Our target was the small subunit of assimilatory nitrite reductase [NAD(P)H] from Bacillales: MSKVDQLKRVEVAALQDLSVGIGKRVNVSGEEIALFKQKGGTVSAIQNSCPHKGGPLSEGIVSGEHVFCPLHDWKINMKDGQVQAPDVGCVKKYEVEIVGEKVYIFVD

We began with this 71-residue minibinder: SNPDVSPEAQAEFAKALPGLLREGEEDPSMTYREFYRRAKRLYLQFIQENGESDKAFEALRAVIRAFEELQ

Co-folded model of the target and the binder:
């Protein structure tokens, strides 16, 4: 049994509500999550709170595979949630599934 | 970076940045969060028309930092 099979699948957005380069905030069971649609139609999901001071990553500017926190410009990879040098840390990454026009994430 | 974004388009974008900063400096009610939103809107408009540019993005980040330092 994989880790994903032990999680709950929750519908969080319609794919048409996501725009490439613009993050979307969703709330799942009190957790704020940032969704990012990439070129090619894939979607990444990470905790919507920069590890530095809690900046809402969904409001950050996207460049390439990274989002930049709107508070102090920390650079975070949207696919894996890793903070890029010279800063350190990470945010929680959520697994994503797209079925038809619906975006699901897997949560505890 | 996107090599297809013309140097001319990047230069025109950069010419708007001093005005954006001045608007922030001259408005005593301008919060950092509102200034950031304005900067982001300008950049999103640029990338919609031209595509992503590291040079344009770095210039925008410098202006956001300059405004932050005034706070």
């Amino acid at each position: 049994m994989s880790k994903v099979d032990q999680l709950k699948r929750v519908e969080v957005a319609a794919l048409q509500d996501l725009s490439v380069g613009i993050g979307k905030r969703v709330n799942v069971s009190g957790e704020e999550i940032a969704l990012f649609k990439q070129k090619g139609g894939t979607v990444s999901a990470i905790q919507n709170s920069c590890p530095h001071k809690g900046g809402p990553l969904s409001e950050g500017i996207v460049s390439g595979e990274h989002v930049f926190c709107p508070l102090h410009d920390w650079k975070i990879n949207m696919k894996d949630g890793q903070v890029q040098a010279p800063d350190v840390g990470c945010v929680k990454k959520y697994e994503v599934e797209i079925v038809g026009e619906k975006v699901y994430i897997f949560v505890d | 970076s996107n090599p297809d974004v013309s140097p001319e388009a990047q230069a025109e974008f950069a010419k708007a940045l001093p005005g954006l900063l001045r608007e922030g400096e001259e408005d005593p009610s301008m919060t950092y969060r509102e200034f950031y939103r304005r900067a982001k809107r300008l950049y999103l408009q640029f990338i919609q028309e031209n595509g992503e540019s590291d040079k344009a993005f770095e210039a925008l980040r410098a202006v956001i930092r300059a405004f932050e330092e005034l706070q």

The site centered on the target's I61, a hydrophobic strand residue, with I22, E59, S63, F68, P70, H72 and D73 around it. The binder met this surface with its second and third helices and the loop between them. Every structure and binding outcome here was computed, with no measured affinities behind it. Substitutions always refer to the binder, and each mutant was compared with the baseline, the best design up to that point.

## Mutant 1

We start with L44I/F57L/E68R. L44 rested on the target's I22, F57 spread over target I61, S63 and F68, and E68 only grazed target L71 and H72.

The mutant was predicted to bind more tightly and became the baseline. I44 stayed on target I22, L57 kept only target F68, and R68 settled against target H72. The binder's Y36 and K40 also gained packing against target G60. Perhaps the smaller leucine let the helices seat more closely, though any of the three substitutions could have helped.

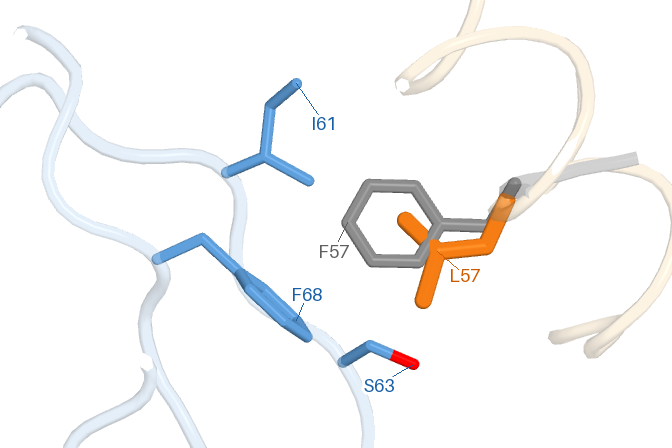
F57L, with the old side chain in gray, the new one in orange, and target I61, S63 and F68 in blue. Here and below, any dashes link polar atoms that lie close in one sampled model; the text goes by what most predictions agree on, which may be fewer bonds.

## Mutant 2

Next came Y36K/R61E/I64V/R68W. Y36 covered target G60, I61 and P70 and hydrogen-bonded to the I61 backbone. R61 lay on target F68 and formed a salt bridge with target D73, I64 brushed target I61, and R68 met target H72.

The combination was far inferior by the score. The binder could not be placed reliably, so we can only infer a cause: an aromatic anchor was gone, and a negative charge would have faced the target's acidic D73.

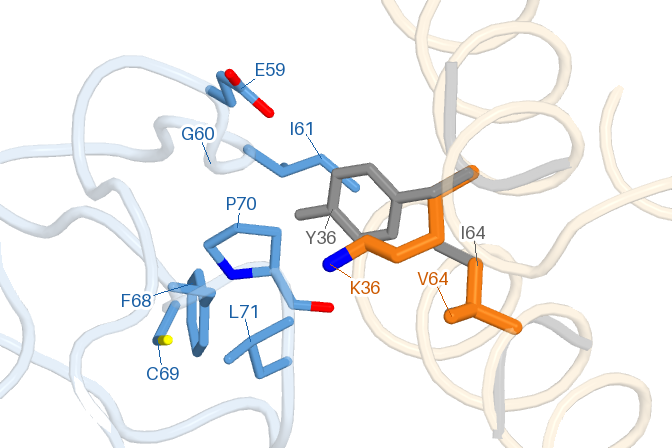
Y36K/I64V laid onto the baseline pose, near target I61, F68 and P70.

## Mutant 3

L57V/R68L changed the residues lying against the target's F68 and H72, respectively.

Predicted binding was much weaker. V57 still reached target F68 and added target S63, while L68 only skimmed target L71 and H72. Leucine may have lacked arginine's reach. The contacts showed no obvious fault in valine, although its branched side chain generally suits helices less well.

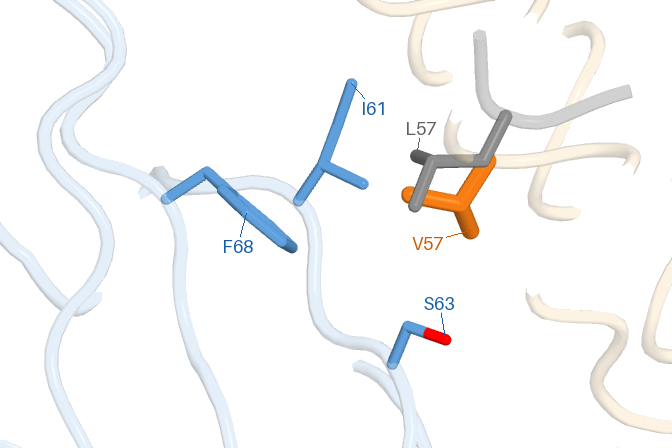
L57V beside target I61, S63 and F68.

## Mutant 4

In Y36F/L60F, the tyrosine bonded to the target's I61 backbone gave up its hydroxyl, and a leucine at the edge of that same target residue became aromatic.

This pair was computed to be strongly unfavorable. F36 remained on target I61 and P70, but the hydrogen bond vanished, and neither F36 nor K40 packed against target G60. F60 did contact target I61. The hydroxyl may have held helix 2 in register, or the added bulk at position 60 may have interfered.

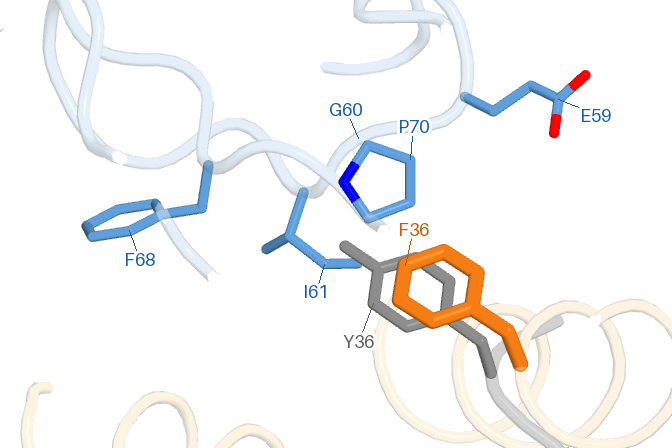
Y36F among target G60, I61 and P70.

## Mutant 5

Now consider K40Q/I44L/I64K/R68M. K40 lay along target E59, G60 and I61, bonding to the E59 backbone. I44 touched target I22, I64 grazed target I61, and R68 leaned on target H72.

By the score, this mutant was far inferior. The binder shifted: Q40 bonded to the backbone of target G21, which L44 also touched, K64 took over the target's E59 backbone, and M68 made only glancing contact. The binder's Y32 and Y36 lost their bonds to the target backbone, so the new hydrogen bonds apparently came at the price of a better arrangement.

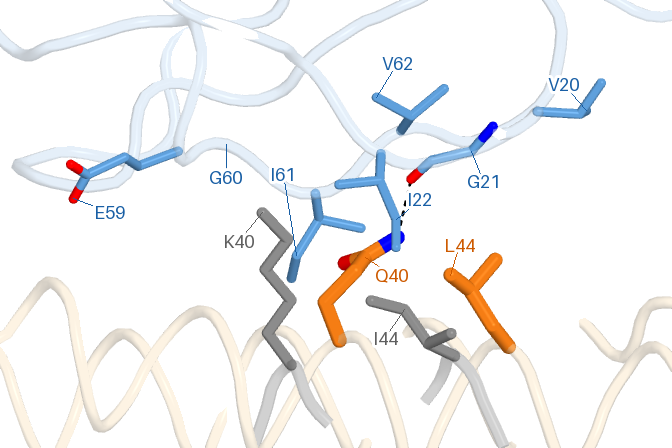
K40Q/I44L near target G21, I22, E59 and I61.

## Mutant 6

N2P/Y43W altered a loop residue with no steady target contact and a helix 2 tyrosine resting on the target's I61.

The pair was computed to be favorable, and both substitutions were carried forward. W43 kept that packing and added a hydrogen bond to the backbone of target V62. Meanwhile, Y36 gained a bond to the target's F68 backbone, and L57 reached target S63. Tryptophan offers a broad hydrophobic face and an NH donor together, which probably suited this exposed strand. P2 merely brushed target K39, but its contribution was not tested separately.

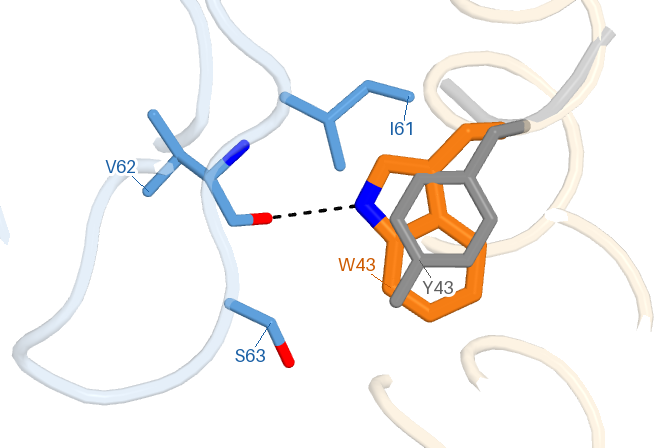
Y43W alongside target I61, V62 and S63.

## Mutant 7

Y32K/K40Y/E52H replaced three residues that hydrogen-bonded to the target's backbone, at P70, E59 and G64, respectively.

The mutant was predicted to bind far more weakly, and no dependable arrangement of the complex emerged. Backbone hydrogen bonds demand particular distances and angles, which the new side chains may have been unable to supply.

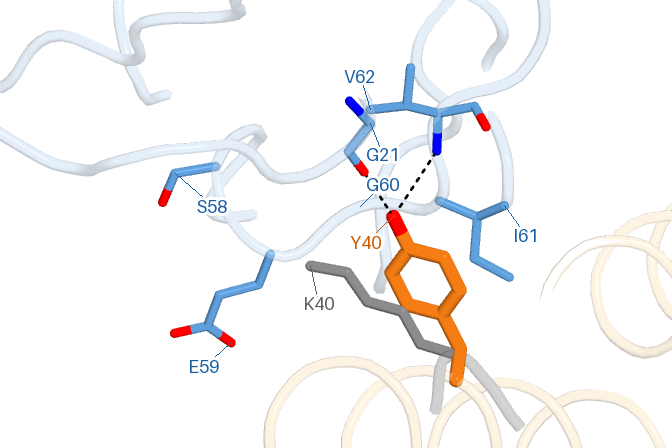
K40Y next to target E59, G60 and I61.

## Mutant 8

With Y36I/K40H/R61V, we return to the tyrosine bonded to the backbone of target I61 and F68, the lysine along target E59, and the arginine paired with target D73.

The computed effect was very unfavorable, and the binder's position was left uncertain. All three replacements were shorter, and plausibly could not reproduce the original polar contacts.

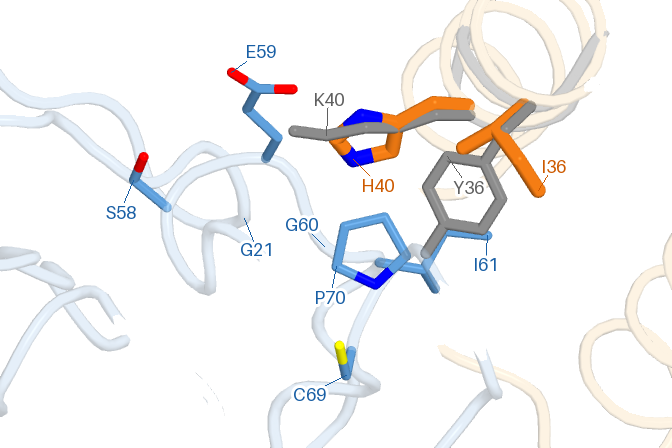
Y36I/K40H overlaid on the baseline pose, with target E59, G60, I61 and P70.

## Mutant 9

P2W/E52N/R61N/R68M ranged across the binder. P2 had skimmed target K39, E52 had engaged target S63 and G64, R61 had met target F68 and D73, and R68 had touched target H72.

This design proved much inferior by the score, with no trustworthy placement to inspect. Asparagine at position 61 could not form a salt bridge, which offers one possible explanation among four changes.

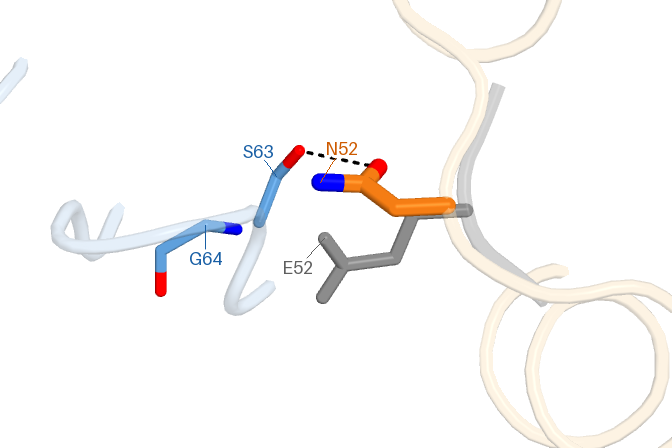
E52N beside target S63 and G64.

## Mutant 10

Y36L/E52Y exchanged the ring covering target G60, I61 and P70, along with the loop glutamate at target S63 and G64.

Binding was predicted to be much weaker, and the new contacts could not be assigned with confidence. Leucine kept hydrophobic character at position 36 but, like phenylalanine earlier, lacked a hydroxyl. That loss may have mattered, as may the bulkier loop residue.

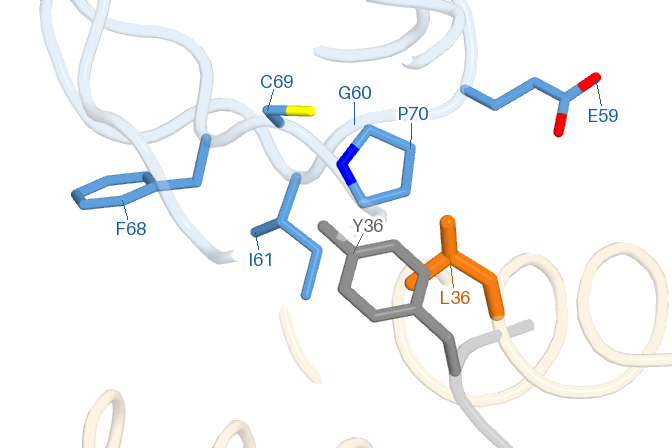
Y36L near target G60, I61, F68 and P70.

## Mutant 11

K40H/R61V/R68E replaced three positively charged residues, whose target partners included E59, D73 and H72, respectively.

Together they were computed to be highly unfavorable. The modelled complex was unreliable, but removing positive charge and adding negative charge would be expected to suit a site flanked by acidic residues poorly.

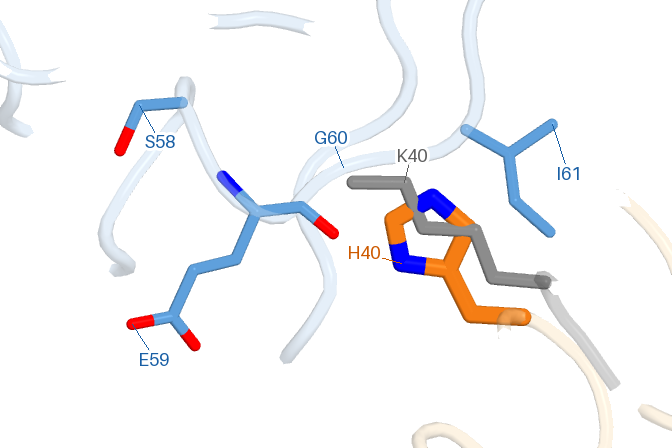
K40H with target S58, E59, G60 and I61.

## Mutant 12

In W43L/R68M, the outgoing tryptophan lay on target I61 and bonded to the target's V62 backbone, while the arginine contacted target H72.

The score marked this mutant as far inferior. L43 scarcely reached target I61 and made no hydrogen bond, and E52 lost its packing on target S63. M68 still touched target H72, and the binder's R65 gained a salt bridge with target D73. The missing indole therefore looked the likelier cause, though the charge at position 68 was lost too.

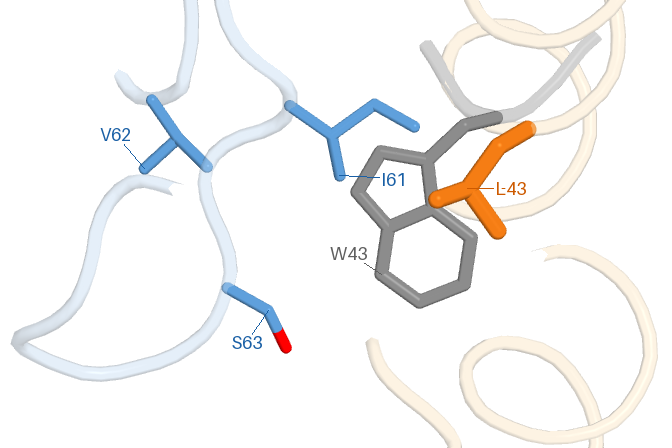
W43L facing target I61, V62 and S63.

## Mutant 13

Y36W/W43V/R68Y redistributed the aromatic rings. Y36 and W43 had both covered target I61 and bonded to the target's backbone, and R68 had rested on target H72.

The mutant was predicted to bind much more weakly and had no well-defined placement. Tryptophan may have been too large for the tyrosine's space, while valine was probably too small to stand in for W43.

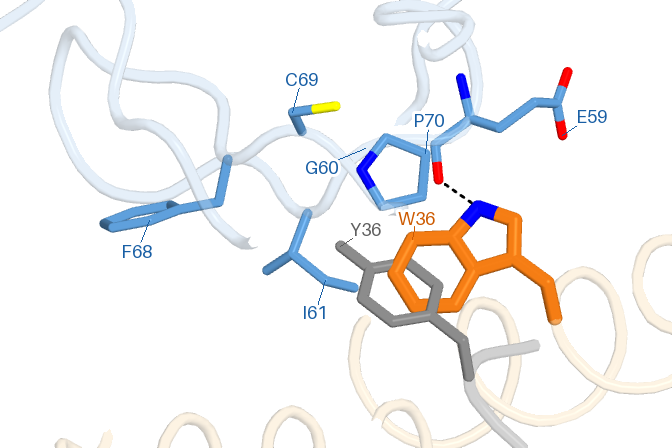
Y36W amid target G60, I61, F68 and P70.

## Mutant 14

Of the residues changed in G19A/S29R/K40S/E69A, only K40 had steady contacts, running along the target's E59, G60 and I61.

This mutant was inferior by the score, though less severely than the preceding one. S40 lost the backbone hydrogen bond and only grazed target I61, and the other new residues stayed off the target. E52 gained a bond to target S63 and L60 packed against target I61, but these gains seemingly could not make up for lysine's reach and charge.

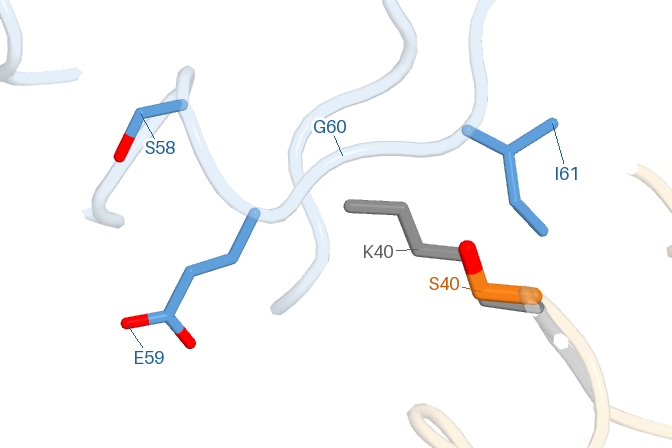
K40S opposite target E59, G60 and I61.

## Mutant 15

Then came P18M/L60V/I64V/E69A. Neither P18 nor E69 touched the target steadily, and L60 and I64 only brushed the target's I61.

Tighter binding was predicted, and all four substitutions entered the baseline. V60 now packed against target I61, and E52 gained a hydrogen bond to target S63, while M18, V64 and A69 made no steady contact. A snugger fit at position 60 is plausible, but so is an effect within the binder's own fold. The contacts did not settle the matter.

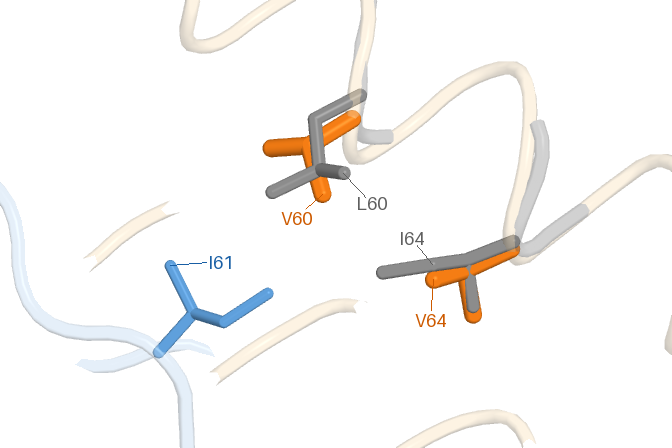
L60V/I64V around target I61.

## Mutant 16

W43L/L57Y changed the tryptophan at target I61 and V62 and the leucine lying on target S63 and F68.

The pair was computed to be strongly unfavorable, and the binder found no convincing position. As in the earlier W43L mutant, the indole's hydrogen bond was no longer possible, and a large ring at position 57 may have added crowding.

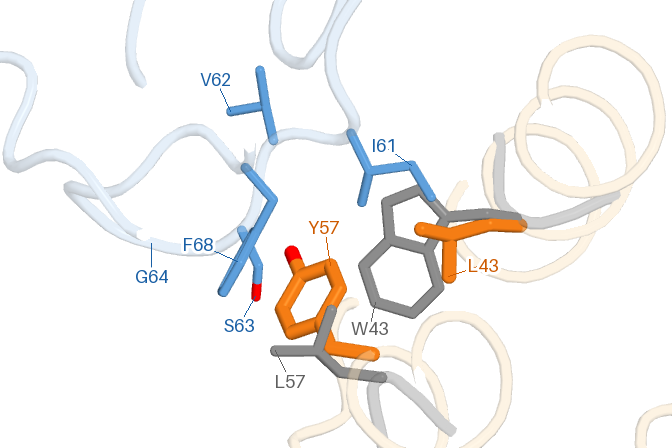
W43L/L57Y laid onto the baseline pose, with target I61, V62, S63 and F68.

## Mutant 17

W43Y/I44L/V60L restored three starting residues. W43 and V60 had been packing against target I61, with W43 also bonded to the target's V62 backbone, and I44 had touched target I22.

The mutant was predicted to bind far more weakly. All three positions kept their packing partners, yet the bond to target V62 disappeared and E52 let go of target S63. This suggested that covering the hydrophobic residues was not enough without the hydrogen bonds along the strand.

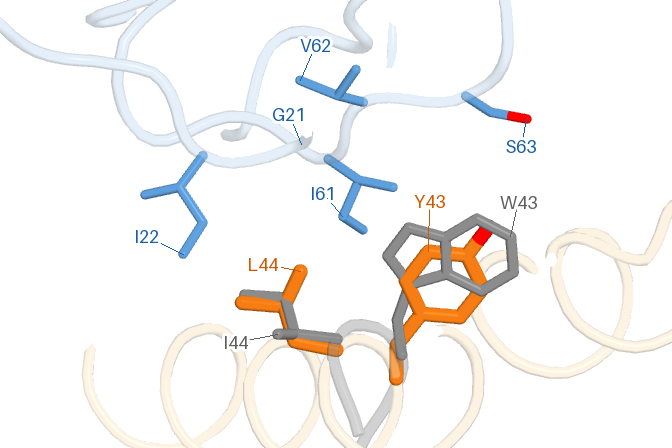
W43Y/I44L near target I22, I61, V62 and S63.

## What the predictions favored

The best design was mutant 15, which carried N2P/P18M/Y43W/L44I/F57L/L60V/I64V/E68R/E69A and was predicted to bind far more tightly than the starting design.

Its sequence was: SPPDVSPEAQAEFAKALMGLLREGEEDPSMTYREFYRRAKRLWIQFIQENGESDKALEAVRAVVRAFRALQ

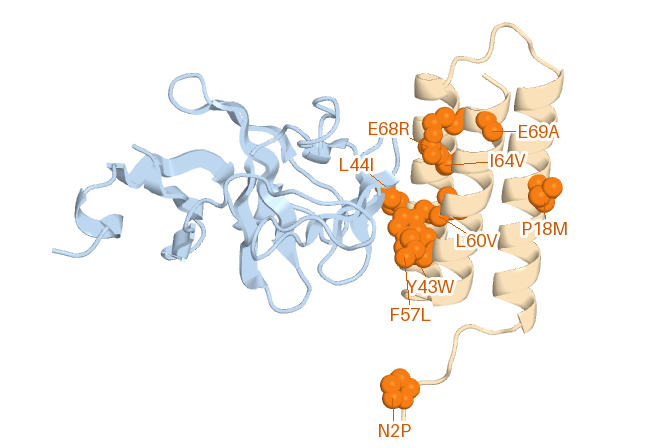
The whole final complex, with the target in pale blue, the binder in pale orange, and side chains that differ from the start as orange spheres.

So what did this target want? The predictions favored surrounding its I61 with side chains that also hydrogen-bonded to nearby backbone. On the binder's helix 2, that meant tyrosine at 36, a long, positively charged lysine at 40, and tryptophan at 43. The binder's Y32 and E52 extended this backbone recognition to target P70 and G64.

Around that center, the favored design used modest aliphatic residues: I44 on target I22, L57 on target S63 and F68, and V60 on target I61. Arginines served the rim, with R33 paired to target E59, R61 and R65 paired to target D73, and R68 reaching target H72.

Since every mutant combined substitutions, these preferences remain inferences about individual positions. With that caution, the predictions argued against replacing the binder's Y36, K40 or E52, shrinking W43, putting large rings at 57 or 60, and giving up the arginines at 61 and 68. Above all, they favored keeping packing and backbone hydrogen bonds together around the target's I61.